# A minibinder against the C-terminal domain of a Spo0A protein

The binder covered a surface of short loops and neighbouring helices, where aromatic side chains lay among charged groups and accessible backbone. This surface belonged to the target, a sporulation initiation factor Spo0A C-terminal domain-containing protein from Marvinbryantia. All structures and binding effects were computed, and none was measured.

Target sequence: MKDKIESLLYSVGAFEHYKGYSYFVQAVMLAAENPERLTDVCKQIYTPIAEANHTTLSNVNKDIRTLRDHFWNNGGKERIIEWTGCSAWEAQKPYPKEFIGIIVRVLENEKSQN

Starting binder, 71 residues: SNESEAERELRQQLRNYQNFFDLRVEGSDDPEANRLFAEFKALFKAGDLQRALRVAEELAAYLAEEAKKRQ

Co-folded model of the target and the binder:
């Protein structure tokens, strides 16, 4: 799971130096294990990550948002359109929780193709 | 029965739109977006693929215009 998430991010660029990289990988893993966590991202995803990393929910959210912005601006927009097959994303940068959800669906689609 | 390749591609395009709307519209407080999404889902479930596509394109355009207003 972790290796597949990192491979997807690497297909766009090198993001491992951002603080939010590790948090985002953990967030996708939590959401992939139980997608209902995406209905309350702060309580079900960000808070556990913040506790495990001795930081705040606000910092986790901010660091993931920063990663999402750099991802979007460095080839991520085109890749999201390719992954989702939906050009509607072209006009609409995903919110951090949507970014997590997109990766989860990409991983699910790869499993159903195998 | 055997659908054409064009029909299979249209169904996939509509599923891709539904995934986008599930993320952006589901649970939002925008009544117009919610109304259009409900209409889209009903048409897609009913197999009215061409109307579902038109509604999906209308909703996507609406959401893009709303995003510009927040700039």
């Amino acid at each position: 799971m972790k290796d597949k998430i990192e491979s997807l991010l690497y297909s766009v660029g090198a993001f491992e130096h951002y603080k939010g990289y590790s948090y985002f990988v953990q967030a996708v893993m939590l959401a992939a294990e139980n997608p209902e966590r995406l209905t309350d991202v702060c309580k079900q995803i960000y808070t556990p990550i913040a506790e495990a990393n001795h930081t705040t929910l606000s910092n986790v959210n901010k660091d993931i948002r920063t990663l999402r912005d750099h991802f979007w601006n460095n080839g991520g927009k085109e890749r999201i359109i390719e992954w989702t097959g939906c050009s509607a994303w072209e006009a609409q940068k995903p919110y951090p929780k949507e970014f997590i959800g997109i990766i989860v669906r990409v991983l699910e689609n790869e499993k159903s193709q195998n | 029965s055997n659908e054409s390749e064009a029909e299979r591609e249209l169904r996939q395009q509509l599923r891709n739109y539904q995934n986008f709307f599930d993320l952006r519209v589901e649970g939002s407080d925008d009544p117009e977006a919610n109304r259009l999404f409900a209409e889209f889902k009903a048409l897609f479930k009913a197999g009215d693929l061409q109307r579902a596509l038109r509604v999906a394109e209308e909703l996507a355009a609406y959401l893009a215009e709303e995003a510009k207003k927040r700039q």

Binder helix 1 supplied most of the initial interface, from Asn16 beside target Gly85 to Arg24 beside target Glu98, while helix 3 reached target Gln92. A script chose the mutations, and each round was built on and compared with the best design so far.

## Helices 1 and 3 across the target surface

In round 1, A60S/L63Y was predicted to destabilize the complex. On binder helix 3, Ser60 only grazed target Ala88, as alanine had. Tyr63 kept the backbone hydrogen bond to target Gln92 and added packing against it, so the contacts did not explain the decline.

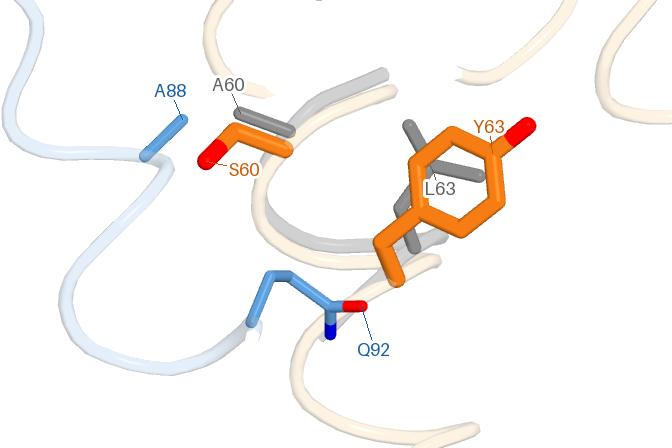
A60S/L63Y near target Ala88 and Gln92, with old side chains in gray, new ones in orange and target residues in blue. Only one of the repeated predictions is pictured each time, with dashes for its possible hydrogen bonds; some don't hold up in repeat predictions, and the text doesn't count them.

Round 2 introduced N16D/F20I, which the calculation strongly disfavored. On helix 1, Asn16 had hydrogen-bonded to the backbone of target Gly85, and Phe20 had rested against target Cys86, Ala88, Trp89 and Gln92. The variant could not be placed reliably. Losing either the amide donor or the broad aromatic ring could have been responsible.

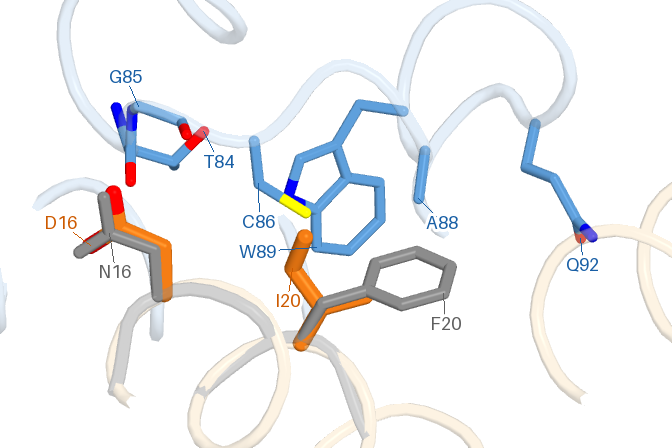
N16D/F20I laid onto the earlier design's pose, near target Gly85, Cys86, Ala88, Trp89 and Gln92.

With L23I in round 3, predicted affinity fell. Isoleucine retained leucine's contacts with target Trp89 and Glu98 and also reached target Arg105, while binder Asn19 lost its contact with that arginine. Branching nearer the backbone may have suited this helical site less well than leucine's shape.

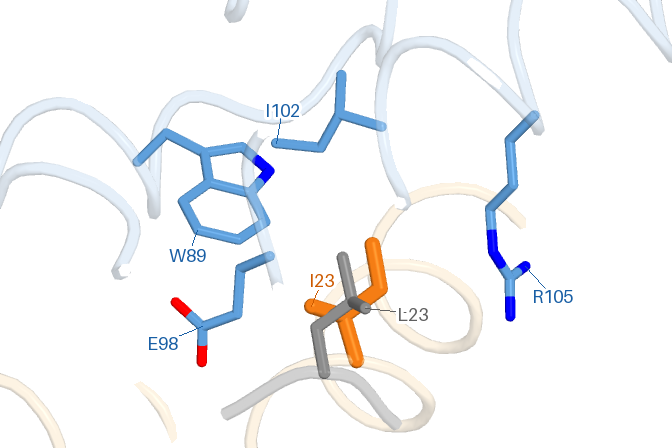
L23I beside target Trp89, Glu98, Ile102 and Arg105.

In round 4, N16E was predicted to stabilize the complex. Glutamate gave up asparagine's hydrogen bond to target Gly85, packed against target Thr84 and Arg105, and formed a salt bridge with the arginine. Binder Gln13 took over the Gly85 backbone bond, and binder Tyr17 gained one to the backbone of target Ser87. These polar gains apparently outweighed packing lost by binder Asn19, Leu23 and Arg24. N16E was carried forward.

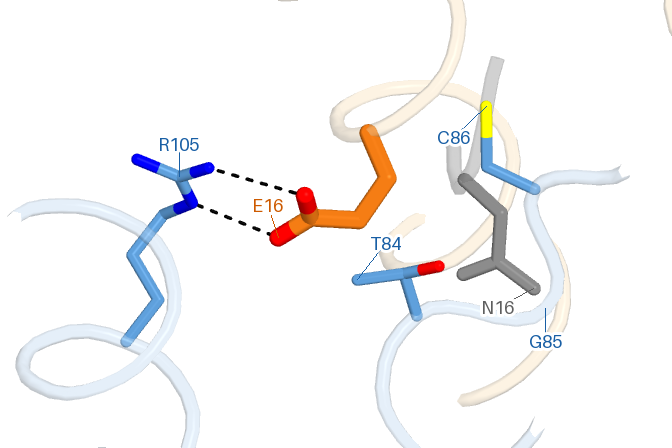
N16E beside target Thr84, Gly85, Cys86 and Arg105.

## The face of helix 1

Predicted affinity fell sharply with F20Y/L23F in round 5. Binder Phe20 had lain against target Ala88, Trp89 and Gln92, and Leu23 against target Lys97 and Glu98. No dependable bound arrangement emerged. Enlarging two neighbours on one helical face may have crowded the interface, although their effects were not separated.

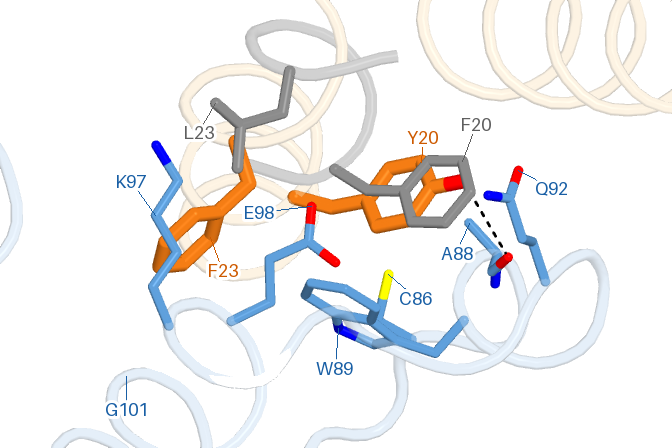
F20Y/L23F with target Ala88, Trp89, Gln92, Lys97 and Glu98.

E16A, in round 6, was strongly disfavored by the calculation. Alanine touched target Cys86 but lost glutamate's contacts with target Thr84 and Arg105. The bonds from binder Gln13 and Tyr17 to the target backbone also disappeared. A new hydrogen bond from binder Asn19 to Arg105 did not compensate, suggesting that the salt bridge helped hold this stretch of helix in register.

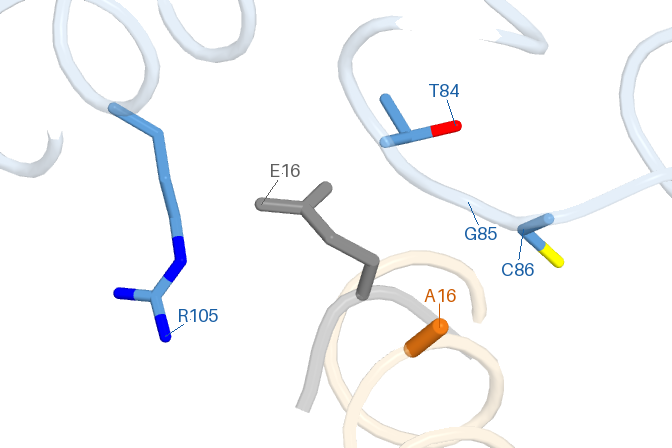
E16A near target Thr84, Gly85, Cys86 and Arg105.

Round 7 tested E16G/Y17F, and predicted affinity dropped steeply. Gly16 made little contact with the target, and both the salt bridge to target Arg105 and binder Gln13's hydrogen bond were lost. Phe17 lay against target Cys86 and Ala88 but, lacking tyrosine's hydroxyl, no longer bonded to target Ser87. Glycine may also have loosened the helix.

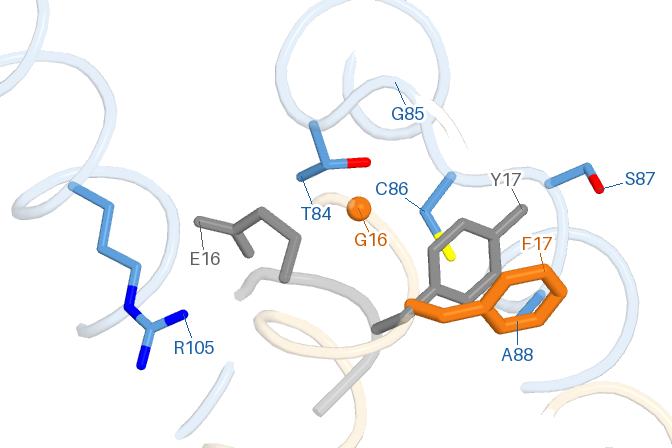
E16G/Y17F with target Thr84, Cys86, Ser87, Ala88 and Arg105.

The calculation disfavored F20P/L23Y in round 8. Pro20 still met target Ala88 and Trp89 but no longer reached Gln92, while Tyr23 kept target Lys97 and exchanged Glu98 for Tyr95. Proline lacks the backbone hydrogen needed for regular helical bonding, a plausible cost that this pair did not isolate.

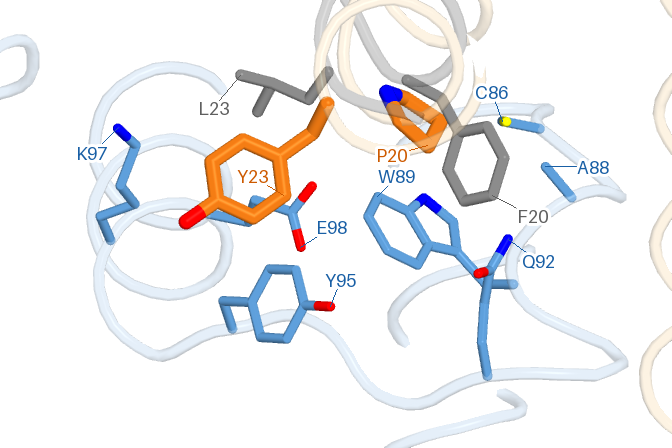
F20P/L23Y near target Ala88, Trp89, Gln92, Tyr95, Lys97 and Glu98.

In round 9, F20L/A67H was predicted to destabilize the complex greatly. Leucine removed the ring that had covered target Ala88, Trp89 and Gln92, and histidine enlarged a helix 3 residue that had only brushed Gln92. The binder's placement became uncertain, perhaps because leucine could not reproduce a flat aromatic face, though His67 may have contributed.

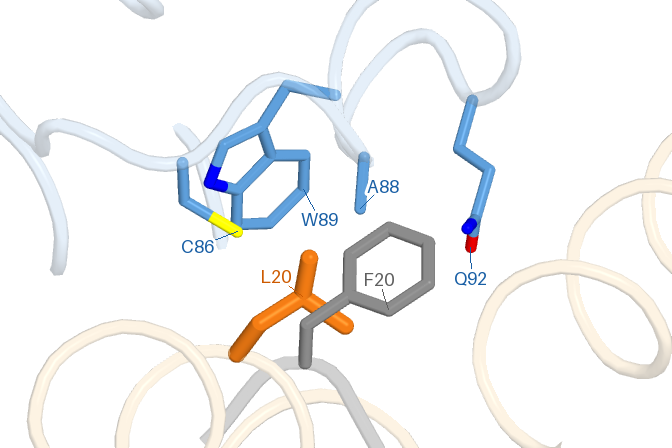
F20L beside target Cys86, Ala88, Trp89 and Gln92.

Y17W/L23M lowered predicted affinity in round 10. Trp17 spread over target Cys86, Ser87 and Ala88 but lost tyrosine's hydrogen bonds to Ser87. Met23 kept leucine's contacts with target Lys97 and Glu98, making the missing bonds the likelier, though unproven, cause.

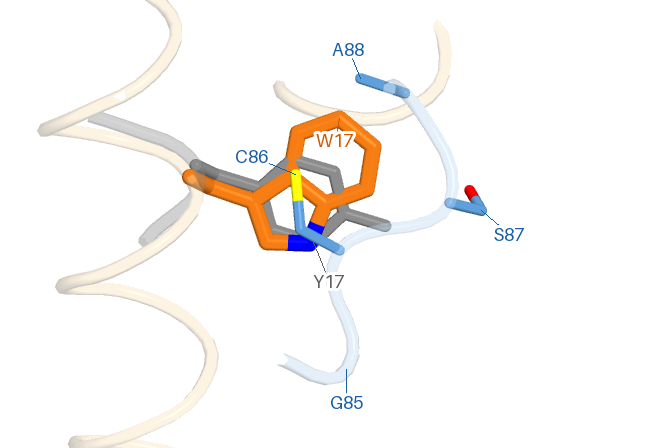
Y17W beside target Gly85, Cys86, Ser87 and Ala88.

Round 11 brought F20Y/R24S, which was heavily disfavored by the calculation. Binder Arg24 had hydrogen-bonded to target Gln92 and the Lys93 backbone, lain against Tyr95 and formed a salt bridge with Glu98. Short, neutral serine was unlikely to replace that network, and Tyr20 added a hydroxyl at a packing site. The modelled complex was too uncertain to show new contacts.

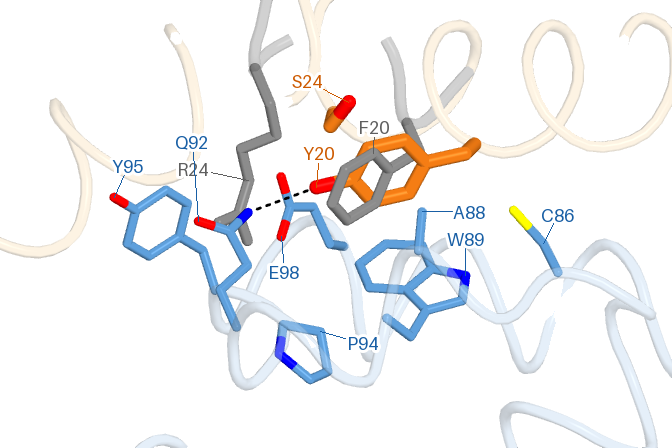
F20Y/R24S with target Ala88, Trp89, Gln92, Tyr95 and Glu98.

With E5D/E16D in round 12, predicted affinity fell markedly. Binder position 5 had no persistent target contact in either form. Asp16 touched target Thr84 and Gly85 but made no salt bridge with Arg105, and binder Gln13 and Tyr17 lost their bonds to the target backbone. Negative charge therefore seemed insufficient without glutamate's extra reach.

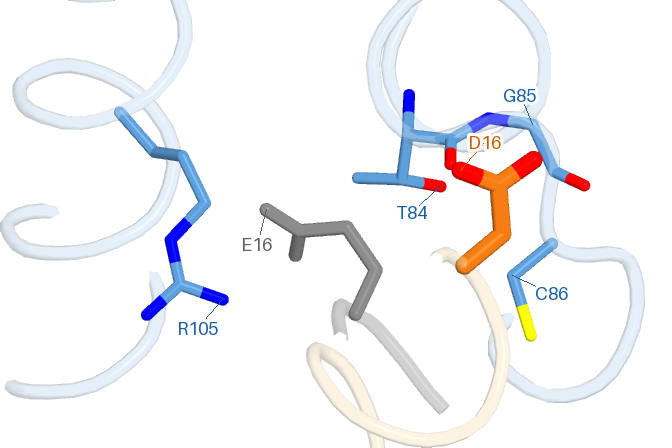
E16D near target Thr84, Gly85, Cys86 and Arg105.

Y17F/N19Q, in round 13, was predicted to be strongly destabilizing. Binder Tyr17 had hydrogen-bonded to both the backbone and side chain of target Ser87, whereas binder Asn19 had scarcely reached target Arg105. No reliable binding geometry was found. Removal of the tyrosine hydroxyl was a reasonable explanation, but Y17F was never tested alone.

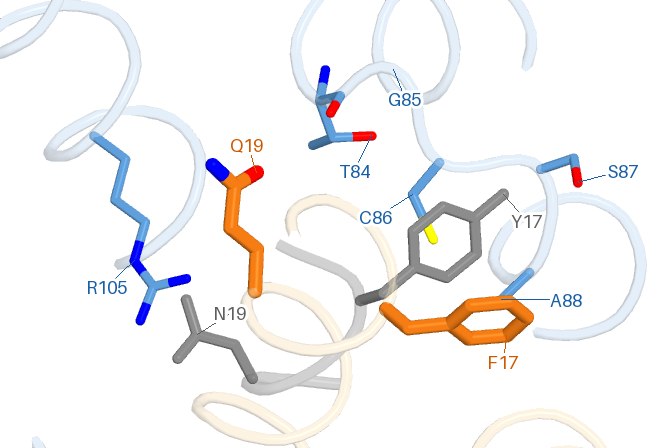
Y17F/N19Q with target Cys86, Ser87, Ala88 and Arg105.

## The target surface from Glu90 to Glu98

In round 14, L23T/L63S raised predicted affinity. Thr23 kept contact with target Glu98 and exchanged Lys97 for Tyr95. On helix 3, Ser63 hydrogen-bonded to target Gln92, where leucine had by then made no lasting contact. Binder Asn19 and Ala67 also gained packing against target Arg105 and Gln92, respectively. Smaller polar side chains may have suited this polar region, and both mutations were retained without either being isolated.

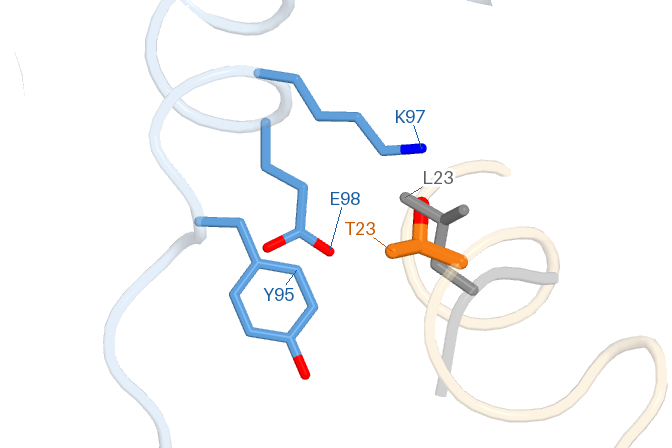
L23T beside target Tyr95, Lys97 and Glu98.

The calculation favored T23R/A64V in round 15. Arg23 preserved threonine's packing and added a salt bridge to target Glu98, despite the nearby positive charge of target Lys97. Val64 settled against target Glu90 and Ala91, where alanine had made only marginal contact. Binder Tyr17 and Phe21 gained contact with target Ala88, although binder Ser63 lost its hydrogen bond. Charge pairing, fuller packing or both could explain the gain, and this variant became the best design so far.

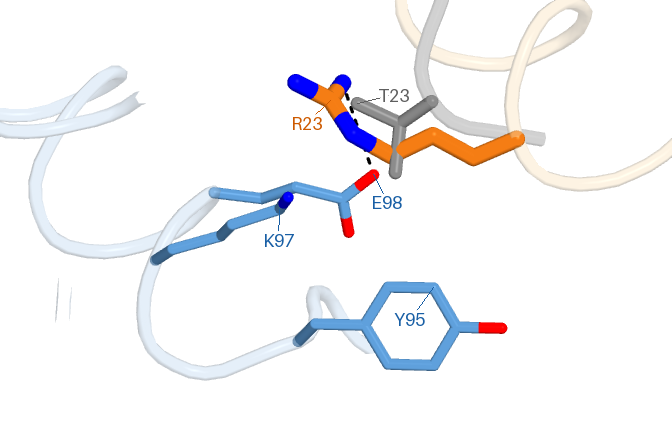
T23R beside target Tyr95, Lys97 and Glu98.

Round 16 tested R23Y, and predicted affinity declined. Tyrosine lay against target Tyr95, Lys97 and Glu98 and hydrogen-bonded to the lysine, but gave up the salt bridge. Binder Phe21 lost contact with target Ala88, and binder Arg24 lost its hydrogen bond to target Gln92. Pairing with Glu98 appeared to be worth more than relieving repulsion from Lys97.

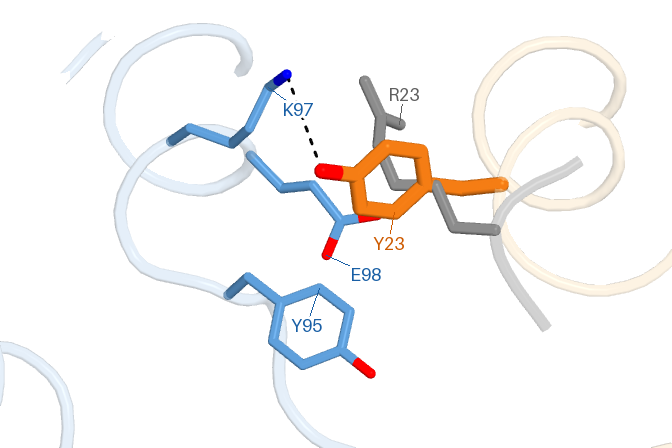
R23Y beside target Tyr95, Lys97 and Glu98.

## The target surface around Gly85 and Ala88

Q13M/A60Y was strongly disfavored by the calculation in round 17. Methionine lacked the amide of binder Gln13, which had bonded to the target Gly85 backbone, and tyrosine put a large ring where binder Ala60 had fitted against target Ala88. The variant had no well-defined placement, so a lost bond and crowding remained only possible causes.

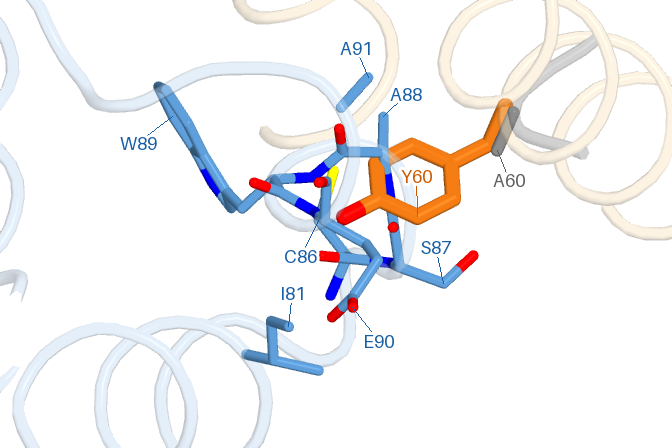
A60Y laid onto the earlier design's pose, near target Ser87, Ala88, Trp89, Glu90 and Ala91.

In round 18, A60L caused a large fall in predicted affinity. Leucine still touched target Ala88, but binder Tyr17 and Phe21 no longer did, and binder Val64 lost target Glu90. Although binder Phe20 regained target Gln92, the bulkier side chain seemed to prop its neighbours away from the surface.

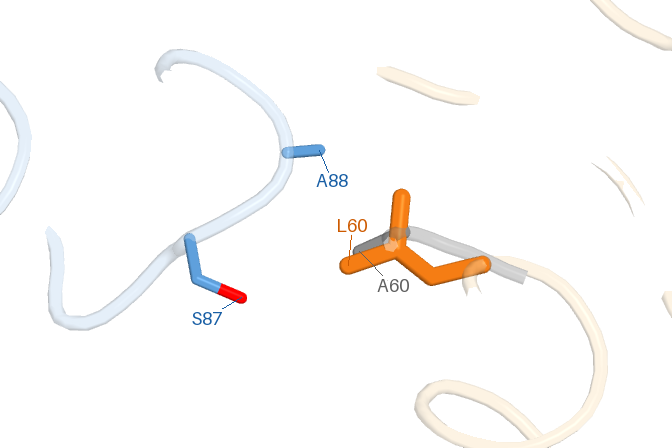
A60L beside target Ser87 and Ala88.

Q13E, in round 19, was predicted to destabilize the complex. Glutamate stayed against target Gly85 but lost the hydrogen bond to its backbone. Because the two side chains are similar in size, the result suggested a need for glutamine's hydrogen-bond donor, which a carboxylate lacks.

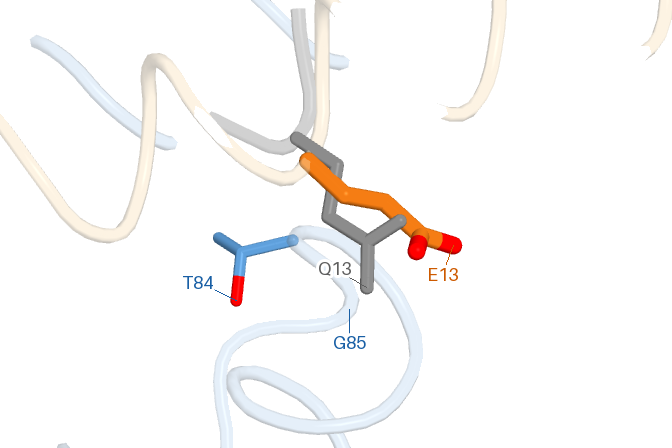
Q13E beside target Thr84 and Gly85.

## The whole interface

The best design overall came from round 15 and carried N16E/L23R/L63S/A64V relative to the start. The calculation favored it over the starting binder by a wide margin and modelled its interface with confidence.

Final sequence: SNESEAERELRQQLREYQNFFDRRVEGSDDPEANRLFAEFKALFKAGDLQRALRVAEELAAYSVEEAKKRQ

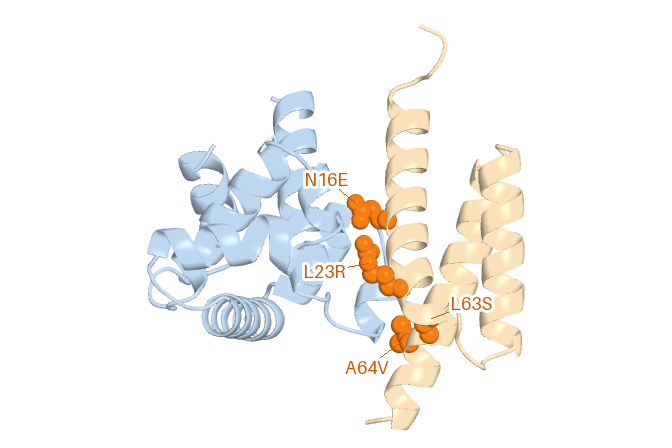
The whole final complex, with the target in pale blue, the binder in pale orange and side chains that differ from the start as orange spheres.

The predictions favored a binder whose helix 1 placed polar anchors on either side of an aromatic centre. At one end, Gln13 bonded to the target Gly85 backbone, Glu16 offered an acid long enough to reach target Arg105, and Tyr17 hydrogen-bonded to target Ser87. In the centre, Phe20 covered target Ala88 and Trp89, supported by Phe21. At the other end, Arg23 and Arg24 paired with target Glu98, and Arg24 also bonded to target Gln92 and the Lys93 backbone. On helix 3, compact side chains were favored: Ala60 against target Ala88, and Val64 and Ala67 against target Ala91. Ser63 ended without a steady contact, and neither it nor Val64 was tested alone.

The clearest predicted changes to avoid were shortening binder Glu16, enlarging Ala60, removing the donor from Gln13 and trading Arg23 for tyrosine. Every replacement of binder Tyr17, Phe20 or Arg24 was also disfavored, although always alongside a second mutation. Overall, the predictions favored side chains with the reach and chemistry to pair with the target's charges and backbone, and added bulk did not make up for losing those interactions.